Client: How does a small helical binder grip a site made largely of loops, where exposed backbone needs hydrogen-bond partners and scattered hydrophobic side chains need cover? The target is an AsnC family transcriptional regulator from Apibacter, possibly just one domain of it.

Target sequence: MRVSDIHTIELDGIDKIILKALMENSKIPVTNIAKQVGVSSTAIHQRIKKLEKAKLIEDPVTPLNYKLLGYKTTAYVGIFLEKSAQYKEAIKSMMKIPEIIEAHFTTGNYAIFIKILCKDNDHLMSVLRNEIQNIKGIERTETIISLEQSISRQIIP

Starting minibinder: SDEEDEAEILRMFLRRAREEKNFSRLDAAMLAEVMRRAARRGKTVDEALDAFMRLKFKLRKAYKAMQ

The two are predicted to dock like this:
């Protein structure tokens, strides 16, 4: 993707109502949305198809409550690299570590900033020592353990 | 050329680093300049990020050498 090709999609009022309804309940019947908006179910289907084709509505996934699976520790790790050229290979290595659930190239002193989900502090320390610190090019790491995720939500279109 | 663009950006932000010690602000401004030039030259996002990562390391290395 070229930098100059980045574009946005404009939404009208009906599109916004559709999106808000789907964001609250992705299984909401189209007929319920149609009644709320005051248009035909066919019109709602066509708008949803257009938004899906444009990739504004992404392929559906089922979110899970990972605390119920024993994942009690969230941490953020800043990665310092020896050389700037190493960041792509470092990411390739990190892709193989399932506990890493987000990774970013960032401004600031870190080269890479990652989010890790683990069962507990012992698990986190094992991932840091046995997986992450073995990645070629990592100079050092800085770890911040999340004490509470006080806000987690989607932005309203 | 790409090398000339990067050298110019580095000189620009190294000069600013002598006065502005907030590297977070310097990085944000440098990223904006990299992205602006990338858009004009038809570069990919990946090429722009490569350039920014090189400049971020070079800026800190050059600034440290002045200390």
């Amino acid at each position: 993707m070229r930098v100059s090709d980045i574009h946005t999609i404009e939404l009208d009022g009906i599109d916004k109502i559709i999106l808000k309804a789907l964001m609250e309940n992705s299984k909401i019947p189209v007929t319920n949305i149609a009644k709320q908006v005051g248009v035909s179910s066919t019109a709602i289907h066509q708008r949803i198809k257009k938004l899906e084709k444009a990739k504004l509505i992404e392929d559906p996934v089922t979110p899970l409550n990972y605390k119920l699976l024993g994942y009690k520790t969230t941490a953020y790790v800043g990665i310092f690299l020896e050389k700037s050229a190493q960041y792509k290979e470092a990411i390739k290595s990190m892709m193989k570590i399932p506990e890493i659930i987000e990774a970013h190239f960032t401004t600031g002193n870190y080269a890479i900033f990652i989010k890790i989900l683990c069962k507990d502090n012992d698990h986190l320390m094992s991932v840091l020592r046995n997986e992450i610190q073995n990645i070629k090019g990592i100079e050092r790491t800085e770890t911040i353990i999340s004490l509470e995720q006080s806000i987690s939500r989607q932005i309203i279109p | 050329s790409d090398e000339e663009d990067e050298a110019e950006i580095l000189r620009m932000f190294l000069r600013r680093a002598r006065e502005e010690k907030n590297f977070s602000r310097l990085d944000a401004a440098m990223l904006a300049e990299v992205m602006r030039r990338a858009a004009r030259r038809g570069k990919t996002v990946d090429e722009a990020l490569d350039a920014f990562m090189r400049l971020k390391f070079k800026l800190r290395k050059a600034y440290k050498a002045m200390q």

Consultant: It has to place polar groups precisely and fit nonpolar ones around them. The structures and binding effects here may be plausible, but they are computed, not measured. Each mutant alters the binder and is compared with the running best, initially the starting design.

Client: Give a verdict on L49V: tighter, looser, or the same predicted binding?

Consultant: About the same. Leu49, in helix 3, only grazes target Tyr87. Valine settles against that ring without evident benefit, so the starting design stays.

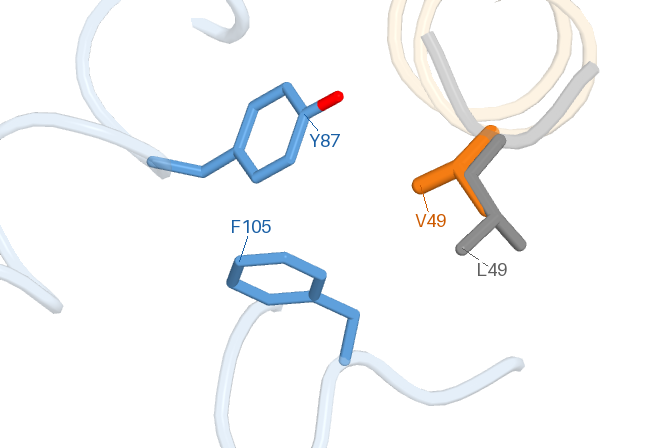
L49V near target Tyr87 and Phe105, with the old side chain gray, the new one orange and target residues blue. The close-ups each come from a single predicted structure, whose polar contacts are dashed; the text follows the consensus of the predictions, so the two can differ.

Client: What's the predicted outcome of F13L?

Consultant: No meaningful shift. Neither residue at this helix 1 position makes lasting contact with the target, and the change is not kept.

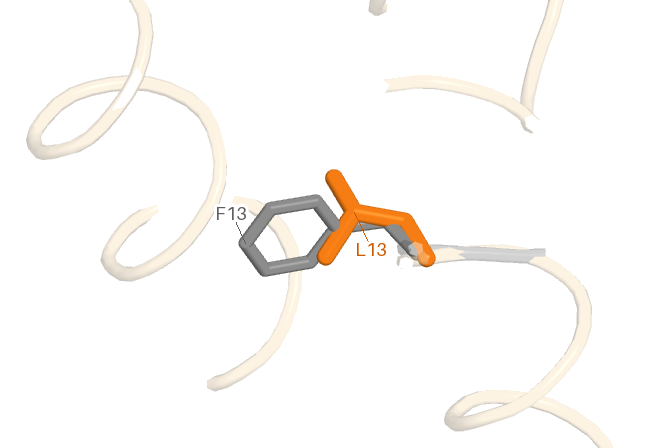
F13L, with no target residue close enough to draw.

Client: Is K64Y bad news for modelled binding?

Consultant: No, it's good news. Lys64, late in helix 3, has no stable partner. Tyrosine lies against target Asn109 and hydrogen-bonds to it, probably helped by combining a broad ring with a polar tip. Binder Phe23 also gains packing on target Gly108. This becomes the running best.

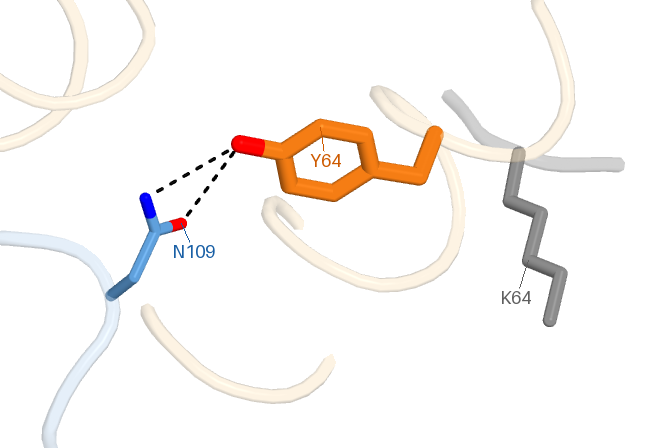
K64Y beside target Asn109.

Client: Evaluate F23Y+G42Y+K56E+Y64F: a better, worse or equivalent binder in the predictions?

Consultant: Far worse, with no reliable bound arrangement. Binder Lys56 normally hydrogen-bonds to the backbone of target Thr106, Gly108 and Tyr110, and glutamate cannot donate to carbonyls. That is one suspect, but the mutant also removes Tyr64's hydroxyl, adds one to Phe23, and replaces the flexible Gly42, whose backbone bonds to target Arg2.

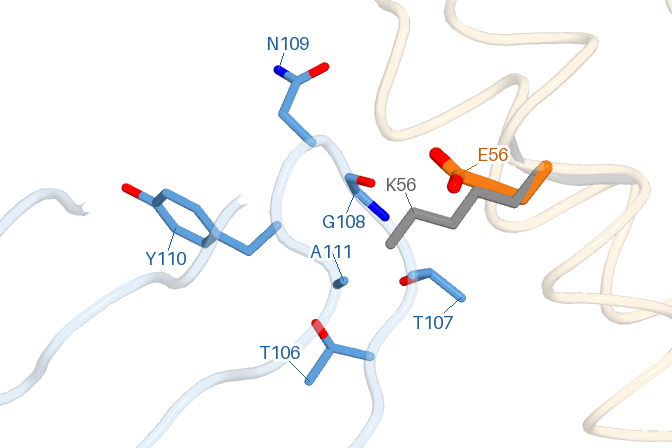
K56E, laid onto the earlier design's pose, beside the target loop from Thr106 to Tyr110.

Client: Is F23E+Y64H predicted to bind tighter, looser, or the same?

Consultant: Much looser. In helix 2, Phe23's packing on target Gly108 gives way to a glutamate that only brushes Asn109. His64 fails to keep tyrosine's hold on Asn109. Either loss could matter.

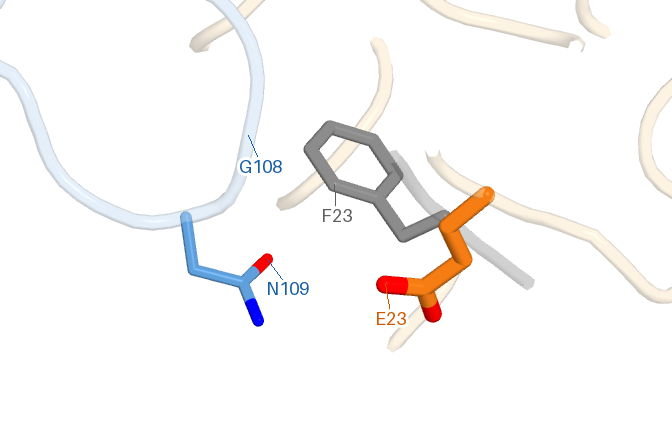
F23E near target Gly108 and Asn109.

Client: What's the computed effect of M53F?

Consultant: No real shift. Met53, in helix 3, rests on target Tyr87 and Ala111. Phenylalanine also reaches target Phe105, but binder Leu49 loses its packing on Tyr87 and Phe105, so the exchange may cancel out. The running best is unchanged.

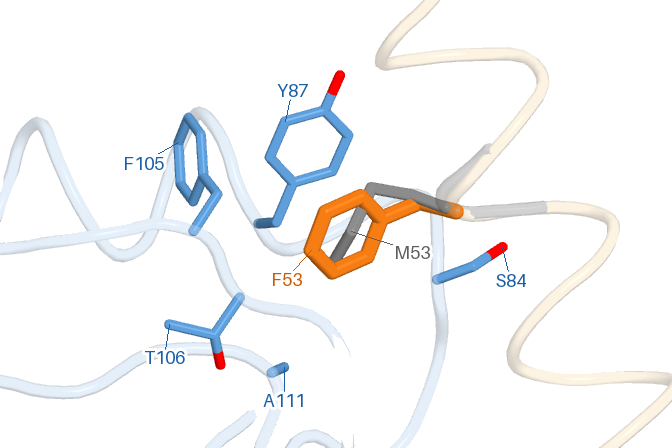
M53F among target Tyr87, Phe105 and Ala111.

Client: Is K43Q+V45F+A48L+R54S bad news for predicted binding?

Consultant: No, neither good nor bad. Binder positions 43 and 45 keep their backbone hydrogen bonds to target Val3 and Met1, which need no particular side chain. Phe45 loses valine's packing on both, while Leu48 gains packing on Val3, perhaps compensating. Ser54, like arginine, hardly meets target Ser84. None is kept.

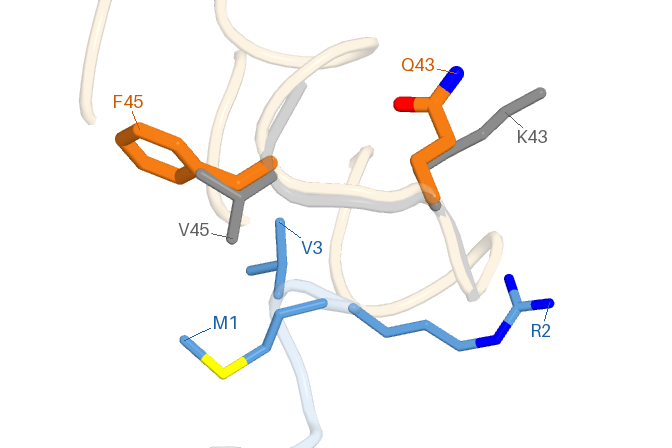
V45F and K43Q beside target Met1, Arg2 and Val3.

Client: Evaluate F23N: better, worse or equivalent, as modelled?

Consultant: Far worse. Asparagine gives up the packing on target Gly108 and just skims Asn109, while binder Leu31 loses contact with target Thr107. Glycine leaves its backbone exposed, and a flat ring probably covers it better than a small amide does.

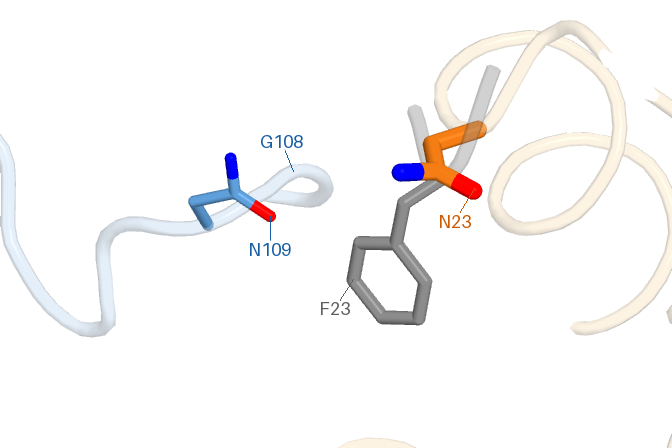
F23N near target Gly108 and Asn109.

Client: Your verdict on R54M: tighter, looser, or the same expected binding?

Consultant: Looser. Both side chains at this helix 3 position scarcely reach target Ser84. Binder Phe23 and Leu49 lose packing elsewhere, but the local contacts don't explain why.

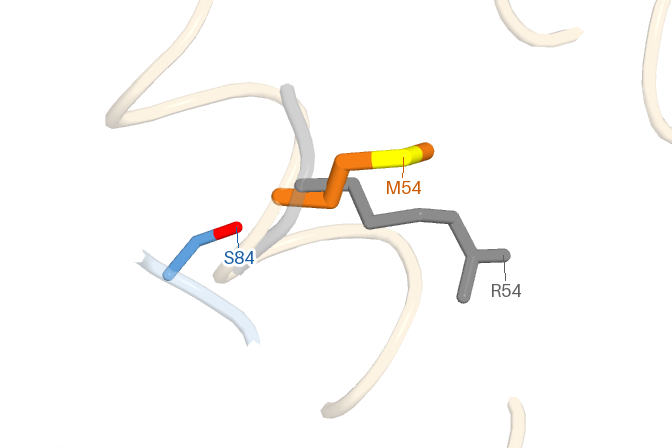
R54M near target Ser84.

Client: What's the predicted outcome of L49F+R54Y+F57W+R60Q?

Consultant: A reduction. Phe49 loses leucine's packing on target Tyr87 and Phe105, and Tyr54 stays marginal. Trp57 gains a hydrogen bond to the backbone of target Glu82 but leaves Leu81 and Ala111. Gln60 still bonds to target Asn109 but leaves Phe80. Lost hydrophobic contact may outweigh the new bond, though no single change can be blamed.

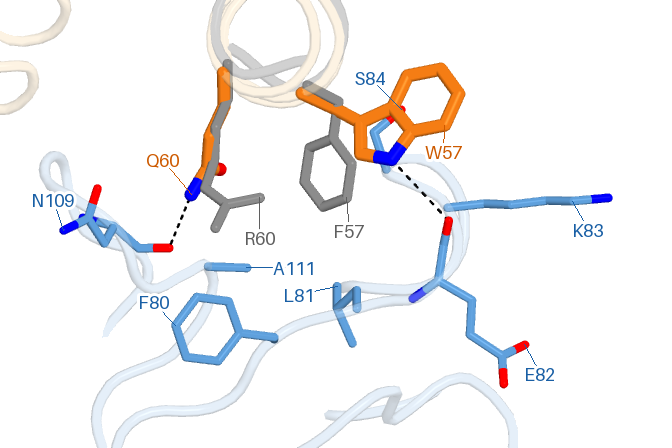
F57W and R60Q near target Phe80, Leu81, Glu82, Asn109 and Ala111.

Client: Does D27E+M53F spell bad news for computed binding?

Consultant: Yes, very bad news. Glu27, in helix 2, keeps aspartate's packing on target Thr107 and its bond to the Gly108 backbone, and Phe53 touches more of the target than methionine does. Yet binder Phe23, Leu31 and Leu49 lose contacts. Since M53F alone is neutral, the longer glutamate probably disturbs the fit against the loop.

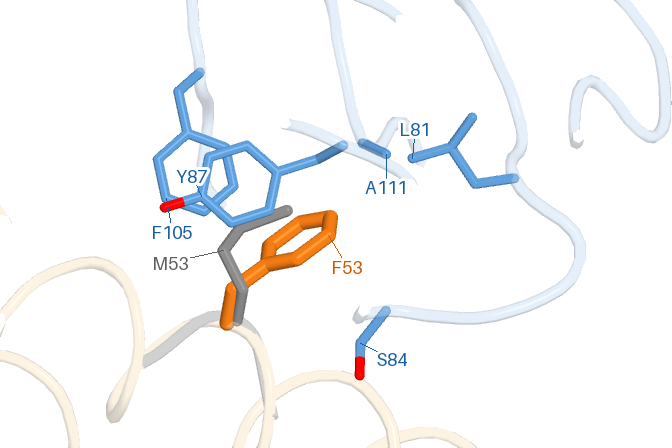
M53F among target Leu81, Ser84, Tyr87, Phe105 and Ala111.

Client: Evaluate D27S+M53F: predicted better, worse or equivalent?

Consultant: Better. Ser27 gives up packing on target Thr107 but keeps the Gly108 bond, while Phe53 again reaches target Phe105. Comparison with M53F alone points to serine, at least alongside Phe53. A small neutral group may make that bond at less cost than a carboxylate that must shed water. Both changes enter the running best.

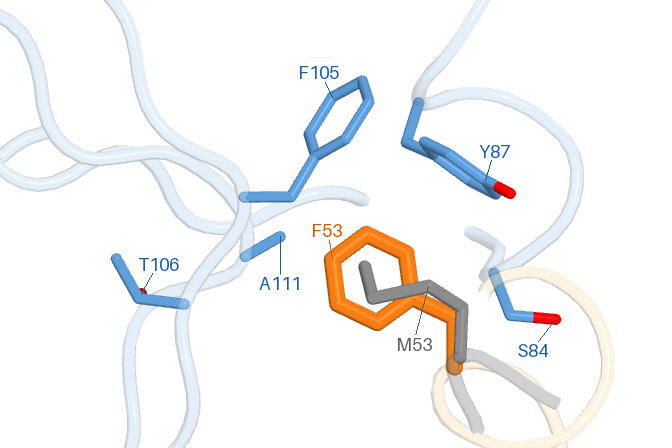
M53F near target Tyr87, Phe105 and Ala111.

Client: Does L31T+K43Q+K56T+R60F come out tighter, looser, or the same in the predictions?

Consultant: Far looser, and no convincing complex forms. Thr56 is probably too short for lysine's backbone bonds, Phe60 cannot replace arginine's hydrogen bond to target Asn109, and Thr31 offers target Thr107 less hydrophobic surface than leucine. K43Q appears in an earlier neutral mutant, but the other changes cannot be separated.

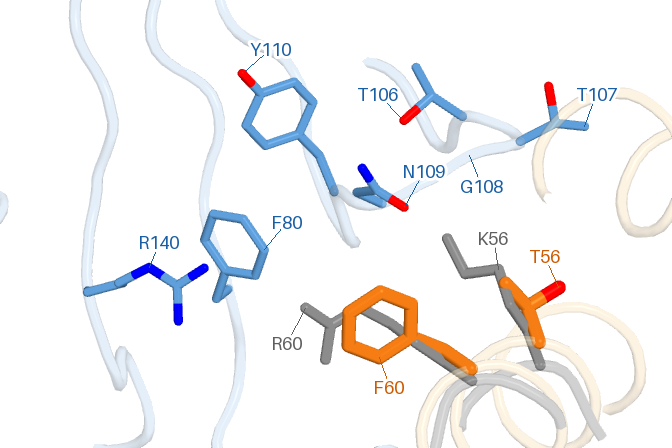
R60F and K56T near target Phe80, Arg140 and the loop from Thr106 to Tyr110.

Client: What's the modelled result of M12E?

Consultant: No appreciable shift. Neither methionine nor glutamate engages the target from this spot in helix 1, and the running best stands.

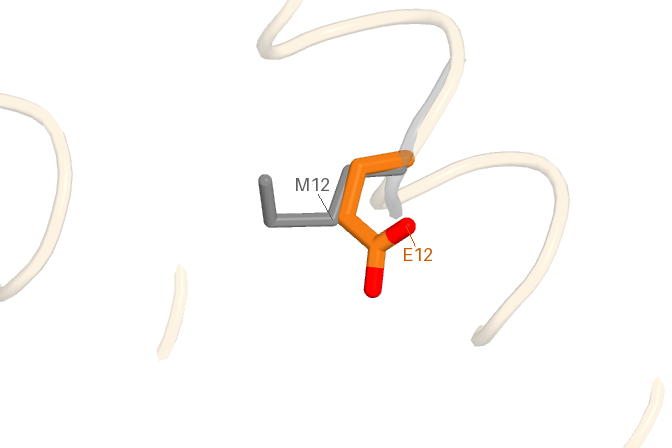
M12E, with no target residue near enough to show.

Client: Is M12E+R15E+V45L+L49V bad news for predicted binding?

Consultant: No, it's good news. Positions 12 and 15 have no steady target contact before or after. Leu45, like valine, bonds to the backbone of target Met1 and packs on Met1 and Val3. Val49 closes onto target Tyr87, as does binder Asp50. M12E and L49V are each neutral alone in earlier mutants, so the gain may come from the other changes or the combination. All four join the running best.

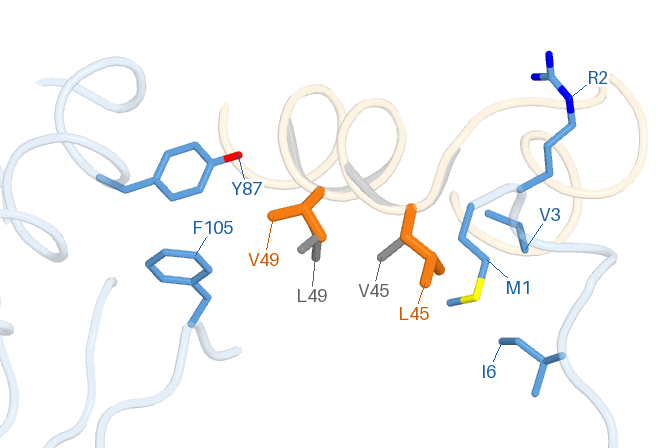
V45L and L49V near target Met1, Val3, Ile6, Tyr87 and Phe105.

Client: Evaluate F52V+K56Q: better, worse or equivalent computed binding?

Consultant: Far worse, with no dependable docking. Binder Phe52 and Lys56 both lean on target Thr107. Valine has less reach than the ring, and glutamine lacks the charged amine that bonds to the loop backbone. Every mutant replacing Lys56 loses the pose, though each carries other changes too.

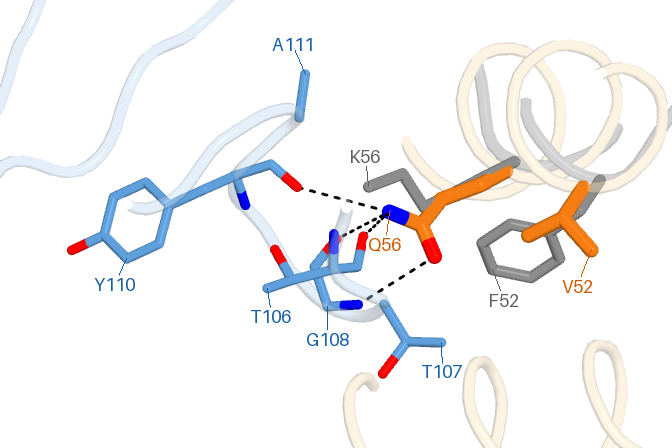
K56Q and F52V beside target Thr106, Thr107, Gly108 and Tyr110.

Client: Give a verdict on F23L: tighter, looser, or the same predicted binding?

Consultant: Much looser. Phe23 covers target Gly108 and Asn109, whereas leucine makes only glancing contact with Asn109. Hydrophobicity alone seems insufficient, and the ring's size and flatness probably matter.

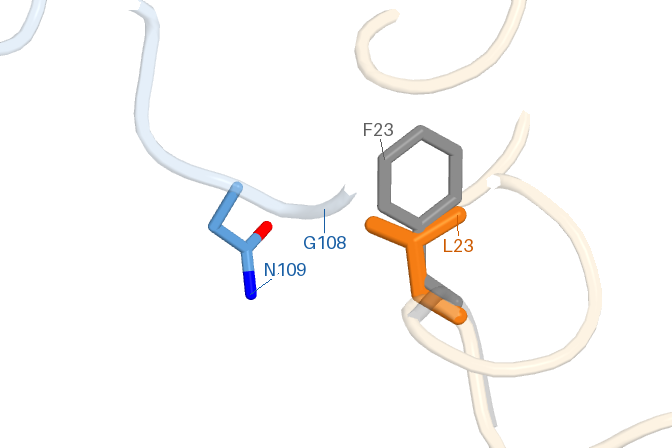
F23L near target Gly108 and Asn109.

Client: What's the expected outcome of L45A?

Consultant: A reduction. At the start of helix 3, alanine keeps the backbone bond to target Met1 but loses leucine's packing on Met1 and Val3. A methyl group is probably too small to cover them. Leu45 stays.

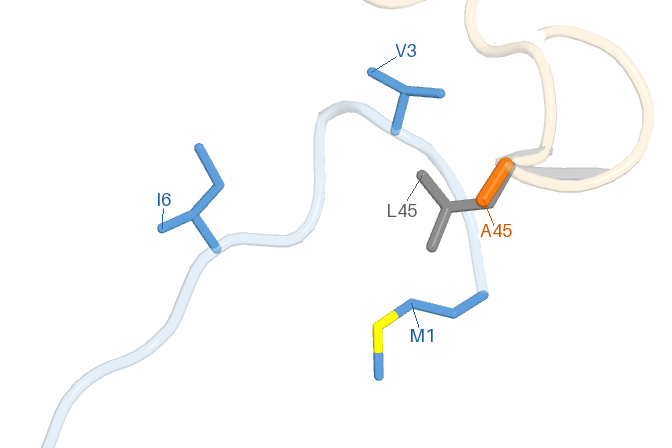
L45A near target Met1, Val3 and Ile6.

Client: Which design is best overall?

Consultant: The one carrying M12E+R15E+D27S+V45L+L49V+M53F+K64Y. It is predicted to bind far better than the start, with a confidently modelled interface.

Final sequence: SDEEDEAEILREFLERAREEKNFSRLSAAMLAEVMRRAARRGKTLDEAVDAFFRLKFKLRKAYYAMQ

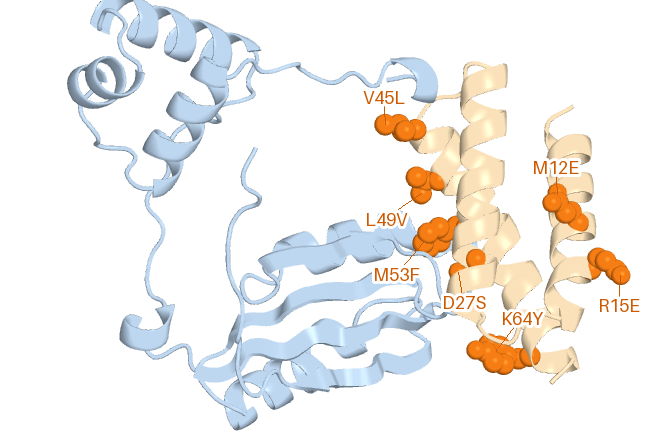
The final complex, with the target pale blue, the binder pale orange and side chains that differ from the start as orange spheres.

Client: What does this target want from a binder?

Consultant: The predictions favor a close fit around the target loop from Thr106 to Tyr110. On the binder, that means a flat Phe23 over Gly108, a small neutral Ser27 bonding to the backbone, and Tyr64 against Asn109. They also support keeping Lys56 and Arg60 as hydrogen-bond donors and Leu31 and Phe52 against Thr107, although those are only changed in combinations.

Nearby, binder Val49, Phe53 and Phe57 give hydrophobic cover to the patch around target Leu81, Tyr87, Phe105 and Ala111, while binder Asp46 and Asp50 pair with target Lys88. The target's N-terminus takes backbone bonds from binder positions 42, 43 and 45, with an aliphatic side chain such as leucine favored at 45.

The predictions argue against leucine or polar replacements at 23, glutamate at 27, alanine at 45 and methionine at 54, and they counsel caution about replacing Lys56. An added contact is no sure gain when neighboring residues lose theirs.